The target is a MOSC domain-containing protein from Sulfurovum: MKKVGKVCALFTLDKEIKAPYRQTLLTLDCQGIHDDKHYGSMMERTVLISSTESYTLIKEKIGILIPYGYLGKNLLIDFNPCNLPLGTQLKIGDTLLEIMQNCTLYNHLSTLNKRIPKLLKDDRGIFAKVVQLGHIHQEDTIFLLDTAS

The starting binder is an antibody Fv, numbered sequentially along each chain: VH: EVQLQESGPSLVKPSQTLSLTCSVTGDSISFKVWSWIRKFPGNKLEYMGYIASEDRAYYHPSLKSRISITRDTSKNQHYLQLSSVTTEDTATYYCANYKLSYWGEGTLVTVSA VL: DIVLTQSPATLSVTPGDSVSLSCRASQSVEKNLHWYQQKSHESPRLLIKYASVLLSGIPSRFSGSGSGTDFTLSINSVETEDFGMYFCQQSFAYPHTFGGGTKLEIK

A model of the two together, with the target as the first chain:
């Protein structure tokens, strides 16, 4: 089990109000993140992870400061997870997450700036599913586990 | 419906440990986060801390050296211990869920010689 | 610690008046500001979460607004059951903190 990073910020997303709610703690079960708009949806798409690198890239290349959470993801981490293989398992706080597909559409962000979707082609965020229930706290250490298969 | 009820001594002597129990009915405490809050004379509220599902706890920094929040899922109870109390710890103590949408009735604890 | 300053400390009104209660944070708490009512001999009751989301079962005469550092709880046409203490609370950062309260009392 290898330390690979930390949780920088946590968010829940509202179905109707398209603004993130910052959280100091998230509760996760097999249906996803409690109080989040993706709770109870497809298991493979219930947890969304973004990196601080995406926000830095937007600032450096476009000159826009996007507030954390406004890229529409639940977990903000300090490394880009998009190169992790499908099925990679991450231990975060009490939880075990399994990496799923990369996020491929940034439709809501095109309204902020048309260049963002293309700029973030390798850092649009990634889906995960919940393998082990529990809680994630702000500043939790992220550990990479061996690939199960 | 979720209900919370605090119990424990109403009078504690200085330097002793204050110990309270929160009993939860209508829901399981497993995989949920439970908080303790106190209200001082003069209507000042303080968020004391919480206990999460795997005994992971958060404590207010000013209380960190004296506070312990624990749980027993088989009894559906969680507990507050505050050591080395002084008269400044006299307050009404509440248990609540993490989001503070369900509150117990509160119990007044007086710290007096 | 994030300090929440509530004003006024006391607000004396006649039933039927409309009132606004202020909560100011020492730094931005985004929308993570919640409002509670506490009547005499009762536990606090959550009225509004995330600045403006009214909880189920709370009368529509209650509303909230604001973001960042400045927040307002409004009561349209105060009823006799509304008198009591009102607290704001932030959940943006640890430690979570409460304001000092506003007492709403009959004139």
């Amino acid at each position: 089990m290898k330390k690979v990073g930390k949780v920088c910020a946590l968010f829940t997303l509202d179905k109707e109000i398209k603004a993130p709610y910052r959280q100091t703690l998230l509760t996760l079960d097999c249906q996803g993140i409690h109080d989040d708009k993706h709770y109870g949806s497809m298991m493979e798409r219930t947890v969304l992870i973004s990196s601080t690198e995406s926000y830095t890239l937007i600032k450096e290349k476009i000159g826009i400061l996007i507030p954390y959470g406004y890229l529409g993801k639940n977990l903000l981490i300090d490394f880009n997870p998009c190169n992790l293989p499908l099925g990679t398992q991450l231990k975060i706080g009490d939880t075990l997450l399994e990496i799923m597909q990369n996020c491929t559409l940034y439709n809501h962000l095109s309204t902020l700036n048309k260049r963002i979707p293309k700029l973030l082609k390798d850092d649009r965020g990634i889906f995960a599913k919940v393998v082990q229930l529990g809680h994630i706290h702000q500043e939790d250490t992220i550990f990479l586990l061996d690939t199960a298969s | 419906e979720v209900q919370l009820q605090e119990s424990g001594p109403s009078l504690v002597k200085p330097s002793q440990t204050l110990s309270l129990t929160c009993s939860v009915t209508g829901d399981s405490i497993s995989f949920k986060v439970w908080s303790w809050i106190r209200k001082f004379p003069g209507n000042k509220l303080e968020y004391m801390g919480y206990i999460a599902s795997e005994d992971r706890a958060y404590y207010h920094p000013s209380l960190k050296s004296r506070i312990s929040i624990t749980r027993d899922t088989s009894k559906n109870q969680h507990y507050l211990q505050l050591s080395s109390v002084t008269t400044e710890d006299t307050a009404t103590y509440y248990c609540a869920n993490y989001k503070l949408s369900y509150w117990g009735e509160g119990t007044l604890v007086t710290v007096s010689a | 610690d994030i300090v929440l300053t509530q004003s006024p400390a006391t607000l004396s009104v006649t039933p039927g008046d409309s009132v606004s209660l202020s909560c100011r944070a020492s730094q931005s708490v985004e929308k993570n500001l919640h409002w509670y009512q506490q009547k005499s001999h009762e536990s606090p009751r959550l009225l509004i979460k995330y600045a403006s989301v009214l909880l189920s079962g709370i009368p529509s005469r209650f509303s909230g607004s604001g973001s960042g550092t400045d927040f307002t709880l409004s009561i349209n046409s105060v009823e006799t059951e509304d008198f009591g203490m009102y607290f704001c609370q932030q959940s943006f950062a640890y430690p979570h903190t409460f304001g000092g309260g506003t007492k709403l009392e009959i004139k």

The light chain meets a target loop running from Tyr21 to Thr24. The heavy chain reaches that loop too, and covers target Leu25, Leu133, His135 and His137, along with the acidic Asp94 and Asp140. All structures and changes in binding here are computed, not measured. Each trial mutates the incumbent, the best design so far.

Where does a variant with light-chain alanine 93 to valine and tyrosine 94 to phenylalanine land relative to the incumbent? On par, in the prediction, so neither is kept. Position 93 still only grazes target Thr24, while position 94 loses its hydrogen bond and packing there. Small shifts in heavy-chain contacts may compensate.

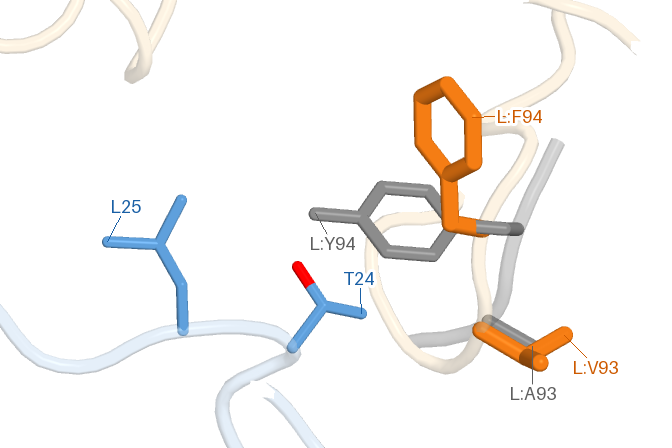
Light-chain alanine 93 to valine and tyrosine 94 to phenylalanine, with old side chains gray, new ones orange, and target Thr24 and Leu25 blue. These views use one predicted model apiece and draw its polar contacts as dashes; the discussion ignores those that don't recur across predictions.

Would you expect heavy-chain tyrosine 98 to histidine to help the binder engage? Yes, it should help, and it joins the incumbent. The smaller ring still rests against target Leu25 but gives up a hydrogen bond to Thr24, so the contacts leave the gain unexplained.

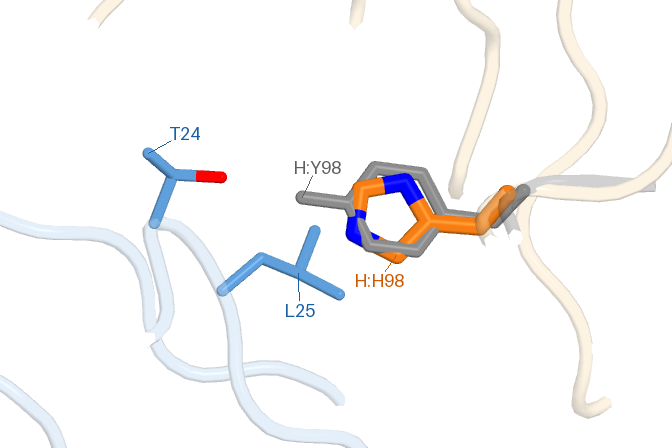
Heavy-chain tyrosine 98 to histidine, with target Thr24 and Leu25.

What happens to binding with light-chain glutamate 30 to tryptophan and asparagine 32 to tyrosine? It likely falls sharply, and no reliable bound structure emerges. The original pair holds target Arg22 by a salt bridge and a hydrogen bond to its backbone, a grip that two bulky, uncharged rings probably cannot reproduce.

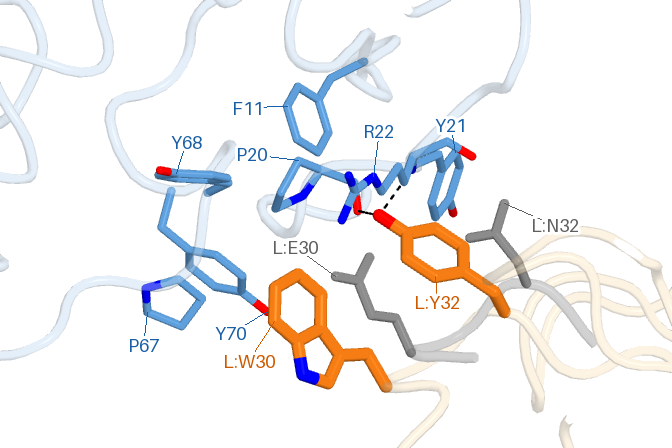
Light-chain glutamate 30 to tryptophan and asparagine 32 to tyrosine, with target Pro20, Tyr21 and Arg22.

Is the interaction likely to be reinforced by heavy-chain phenylalanine 31 to tyrosine with light-chain tyrosine 50 to lysine? No, it is likely badly undermined, leaving the binder's placement uncertain. In the incumbent, heavy-chain Phe31 touches target Leu133, while light-chain Tyr50 lies against target Tyr21 and hydrogen-bonds to Gln23. Either mutation could be responsible.

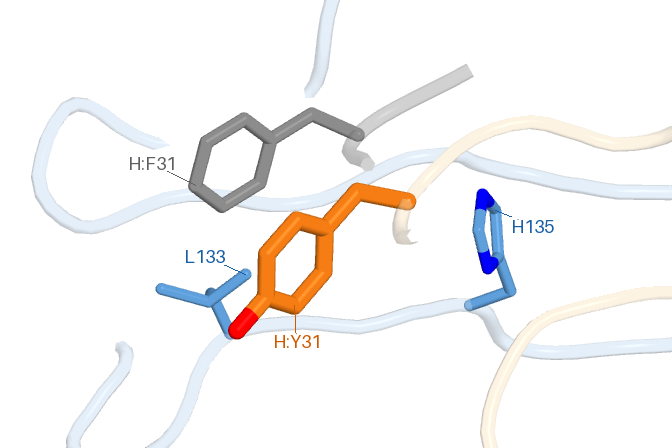
Heavy-chain phenylalanine 31 to tyrosine, with target Leu133 and His135.

What consequence do heavy-chain arginine 56 to histidine and light-chain tyrosine 50 to serine have? Predicted binding becomes much weaker, with no dependable complex. Histidine, shorter and mostly neutral, probably cannot maintain the arginine's salt bridges to target Asp94 and Asp140, and serine has no ring to offer target Tyr21.

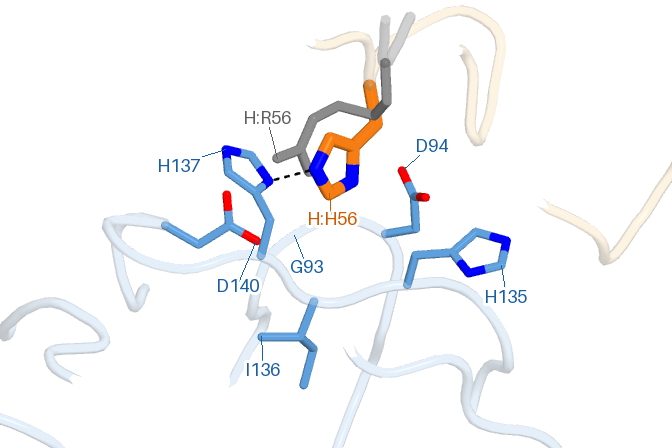
Heavy-chain arginine 56 to histidine, with target Asp94, His137 and Asp140.

Where does light-chain histidine 96 to serine land? It is predicted to be level with the incumbent, which stays. A hydrogen bond to target Thr24 disappears and nothing steady replaces it, suggesting that this bond contributes little.

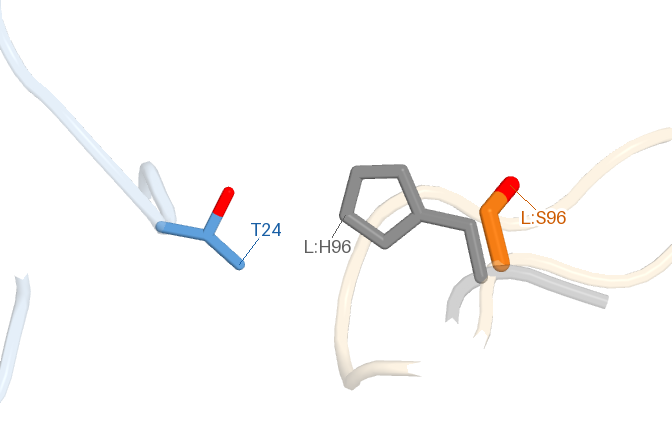
Light-chain histidine 96 to serine, with target Thr24.

Would you expect light-chain asparagine 32 to tyrosine and phenylalanine 92 to leucine to help? No, they should greatly hinder engagement, and the binder cannot be placed with confidence. Both original residues contact target Arg22. Tyrosine may be too large for the spot where asparagine reaches the backbone, though its effect is not isolated.

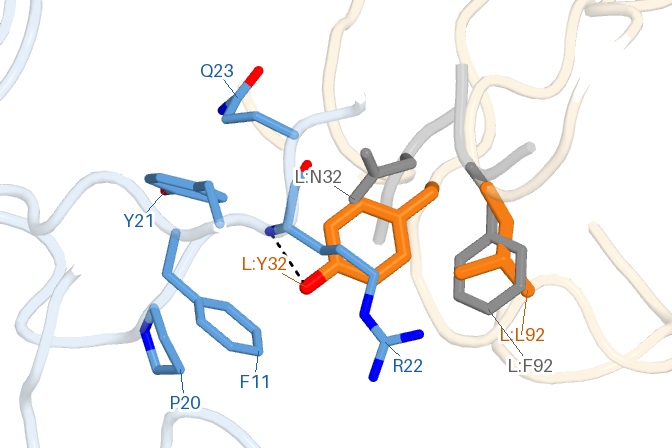
Light-chain asparagine 32 to tyrosine and phenylalanine 92 to leucine, with target Tyr21, Arg22 and Gln23.

What happens to binding with heavy-chain tyrosine 50 to phenylalanine and light-chain tyrosine 94 to glutamate? It likely goes up, and both are carried forward. Heavy-chain position 50 keeps target Leu25 but releases His137, as does heavy-chain Arg56. Light-chain Glu94 takes over, hydrogen-bonding to both target Thr24 and His137. A branched carboxylate seems well suited to bridging these two donors.

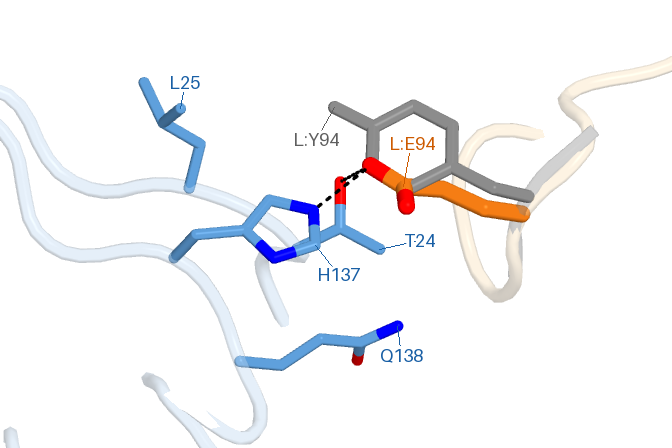
Light-chain tyrosine 94 to glutamate, with target Thr24, His137 and Gln138.

Is the interaction likely to be reinforced by heavy-chain glutamate 54 to histidine with light-chain tyrosine 50 to leucine? No, it is likely undermined. Histidine still touches target Asp94 and leucine still touches target Tyr21, but leucine cannot hydrogen-bond to Gln23. Light-chain Glu94 also loses its bond to target Thr24, and these losses may explain the decline.

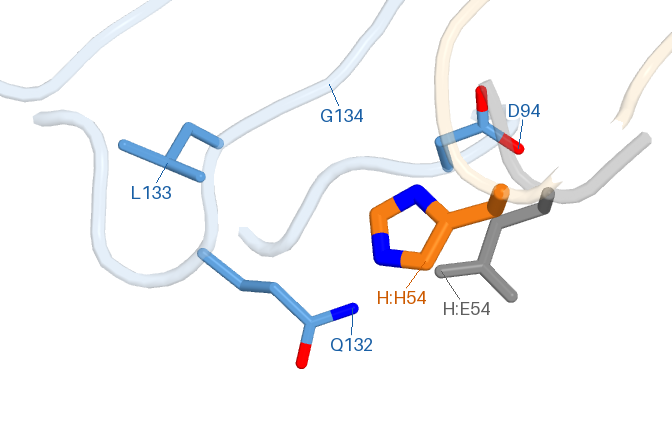
Heavy-chain glutamate 54 to histidine, with target Asp94 and Leu133.

What consequence does light-chain glutamate 94 to alanine have? Modelled binding becomes weaker. Alanine only brushes target Thr24, and the hydrogen bonds to Thr24 and His137 vanish. This lone mutation supports the idea that the glutamate's bridge matters.

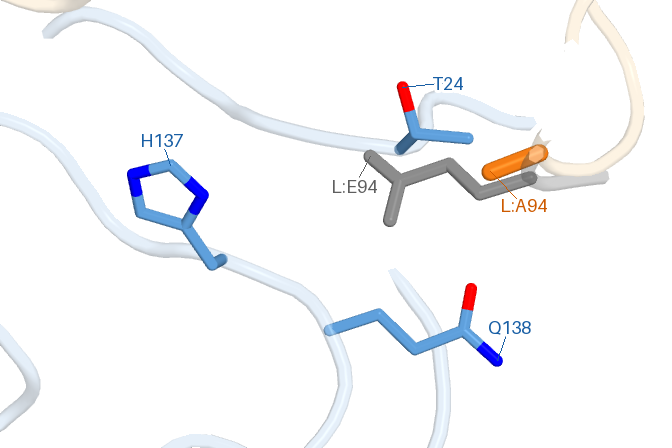
Light-chain glutamate 94 to alanine, with target Thr24, His137 and Gln138.

Where does light-chain histidine 96 to phenylalanine land relative to the incumbent? Above it, by prediction, so it is kept. The new ring packs against target Thr24 instead of hydrogen-bonding to it, while heavy-chain Ser53 loses its bonds to target Asp94 and His135. Since serine at light-chain 96 makes little difference, nonpolar packing seems worth more here than the bond.

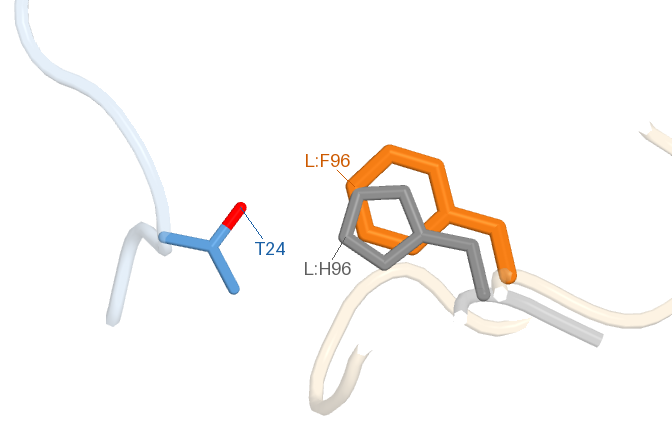
Light-chain histidine 96 to phenylalanine, with target Thr24.

Would you expect heavy-chain phenylalanine 31 to asparagine to help? No, predicted engagement seems unaffected, and the incumbent stands. Asparagine retains contact with target Leu133 and adds a hydrogen bond to the Leu28 backbone, perhaps offset by heavy-chain contacts lost at target Leu25, His135 and His137.

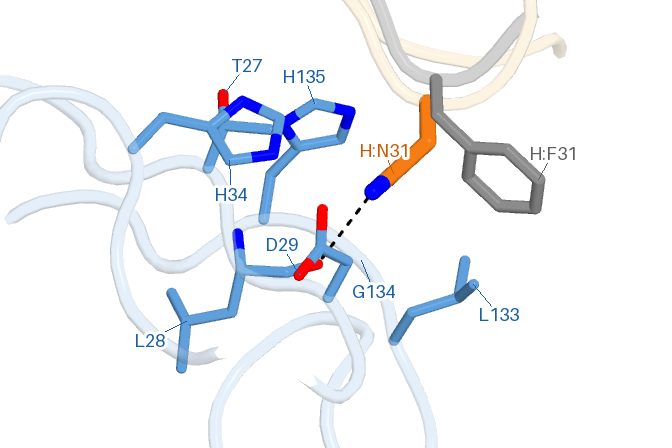
Heavy-chain phenylalanine 31 to asparagine, with target Leu28 and Leu133.

What happens to binding with heavy-chain alanine 52 to threonine? It likely stays put, so alanine remains. Threonine reaches target Leu25 as well as His135, but its backbone no longer bonds to His135, which looks like an even trade.

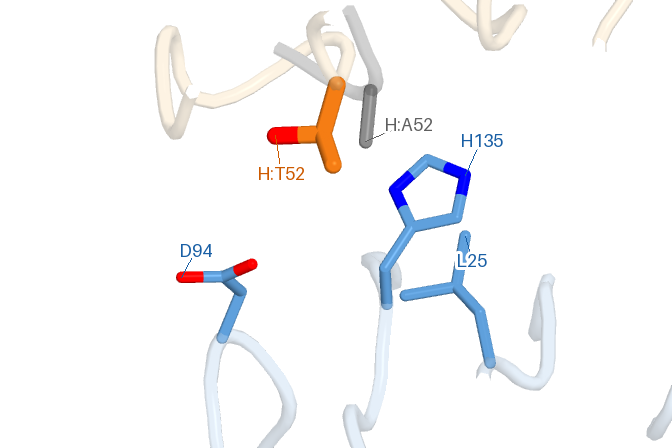
Heavy-chain alanine 52 to threonine, with target Leu25 and His135.

Is the interaction likely to be reinforced by heavy-chain serine 53 to threonine with light-chain asparagine 32 to phenylalanine? No, it is likely severely undermined, and no trustworthy arrangement is found. The serine hardly meets target Asp94, so suspicion falls on again replacing the asparagine, which bonds to the target Arg22 backbone, with a ring.

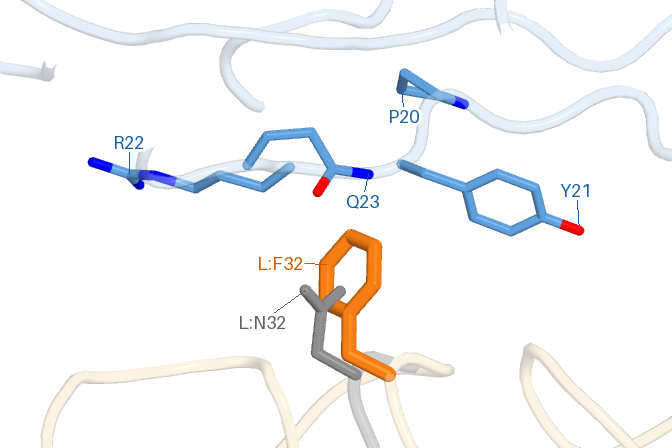
Light-chain asparagine 32 to phenylalanine, with target Tyr21, Arg22 and Gln23.

What consequence do heavy-chain serine 53 to tyrosine and light-chain phenylalanine 92 to leucine have? Binding is expected to weaken. Yet tyrosine packs against target Asp94, Gly134 and His135 and bonds to His135 through its own backbone, while leucine keeps target Arg22. The contacts do not account for the loss.

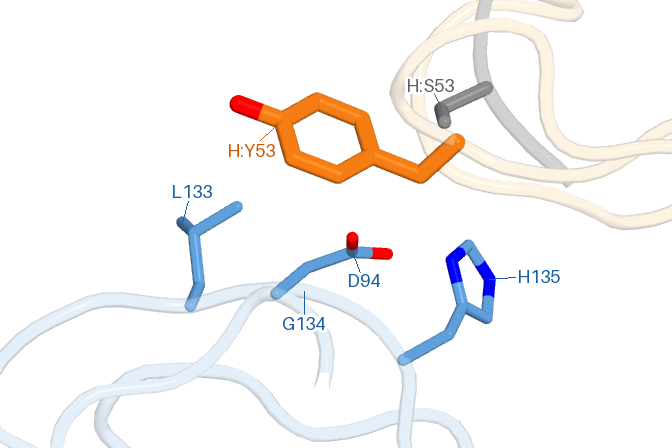
Heavy-chain serine 53 to tyrosine, with target Asp94, Gly134 and His135.

Where does heavy-chain alanine 52 to tyrosine with light-chain phenylalanine 92 to valine land? It is computed to lie above the incumbent, and both are adopted. Tyrosine spans target Leu25, His135 and His137 while keeping the backbone bond that threonine loses. Valine still touches target Arg22, now also packed by light-chain Glu30, and light-chain Glu94 gains a bond to target Gln138. The ring's wider coverage plausibly helps, but either mutation may contribute.

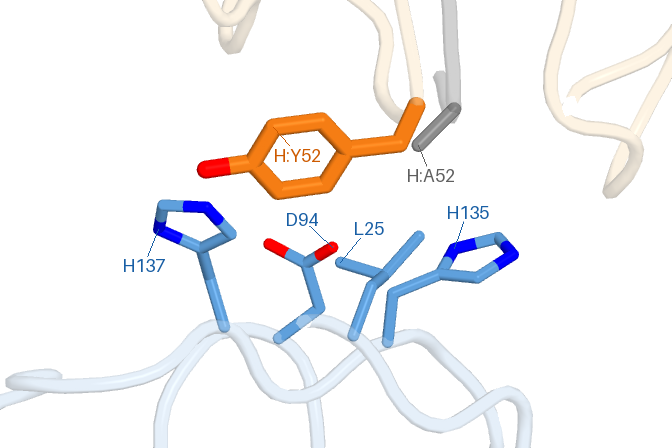
Heavy-chain alanine 52 to tyrosine, with target Leu25, His135 and His137.

Would you expect heavy-chain phenylalanine 31 to glutamine to help? No, modelled engagement is about the same, and phenylalanine stays. The ring now touches target Thr27, Asp29, Leu133, Gly134 and His135, whereas glutamine keeps only Leu133, so that broad contact apparently adds little.

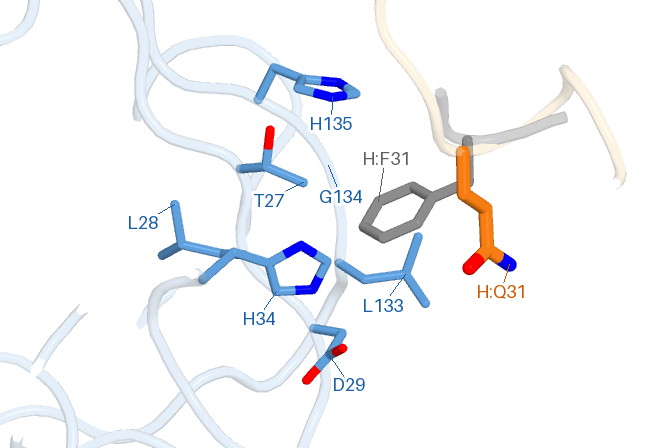
Heavy-chain phenylalanine 31 to glutamine, with target Thr27, Asp29 and Leu133.

The best design, predicted to be far better than the start, carries heavy-chain Phe50, Tyr52 and His98 with light-chain Val92, Glu94 and Phe96: VH: EVQLQESGPSLVKPSQTLSLTCSVTGDSISFKVWSWIRKFPGNKLEYMGFIYSEDRAYYHPSLKSRISITRDTSKNQHYLQLSSVTTEDTATYYCANHKLSYWGEGTLVTVSA VL: DIVLTQSPATLSVTPGDSVSLSCRASQSVEKNLHWYQQKSHESPRLLIKYASVLLSGIPSRFSGSGSGTDFTLSINSVETEDFGMYFCQQSVAEPFTFGGGTKLEIK

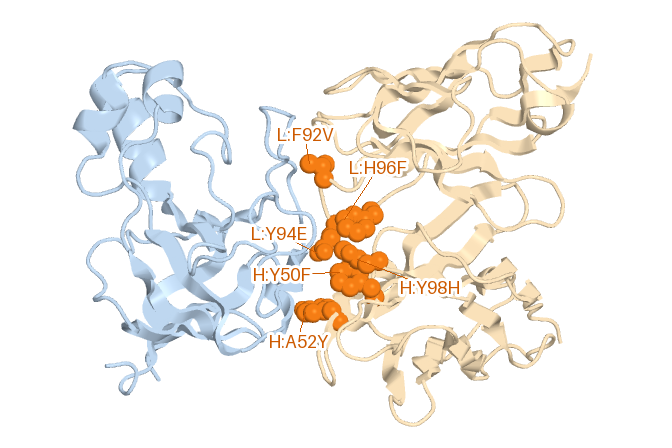
The final complex, with the target pale blue, the binder pale orange and the side chains that differ from the start as orange spheres.

Along the target loop, the predictions favor an acid at light-chain 30 for target Arg22, a small amide at light-chain 32 for that arginine's backbone, and tyrosine at light-chain 50 for target Tyr21 and Gln23. Around target Thr24, single mutations support glutamate at light-chain 94, bridging to target His137, and a nonpolar ring at light-chain 96.

On the heavy chain, they favor His98, Phe50 and Tyr52 near target Leu25, with the tyrosine also covering both target histidines, and Arg56 facing target Asp94 and Asp140. Heavy-chain 31 tolerates amides in place of its ring.

The predictions argue against aromatics at light-chain 32 and against replacing light-chain Tyr50, although both warnings come from paired mutations. They also give no reason to add contacts for their own sake, since a design can gain them and decline, or shed a hydrogen bond and improve.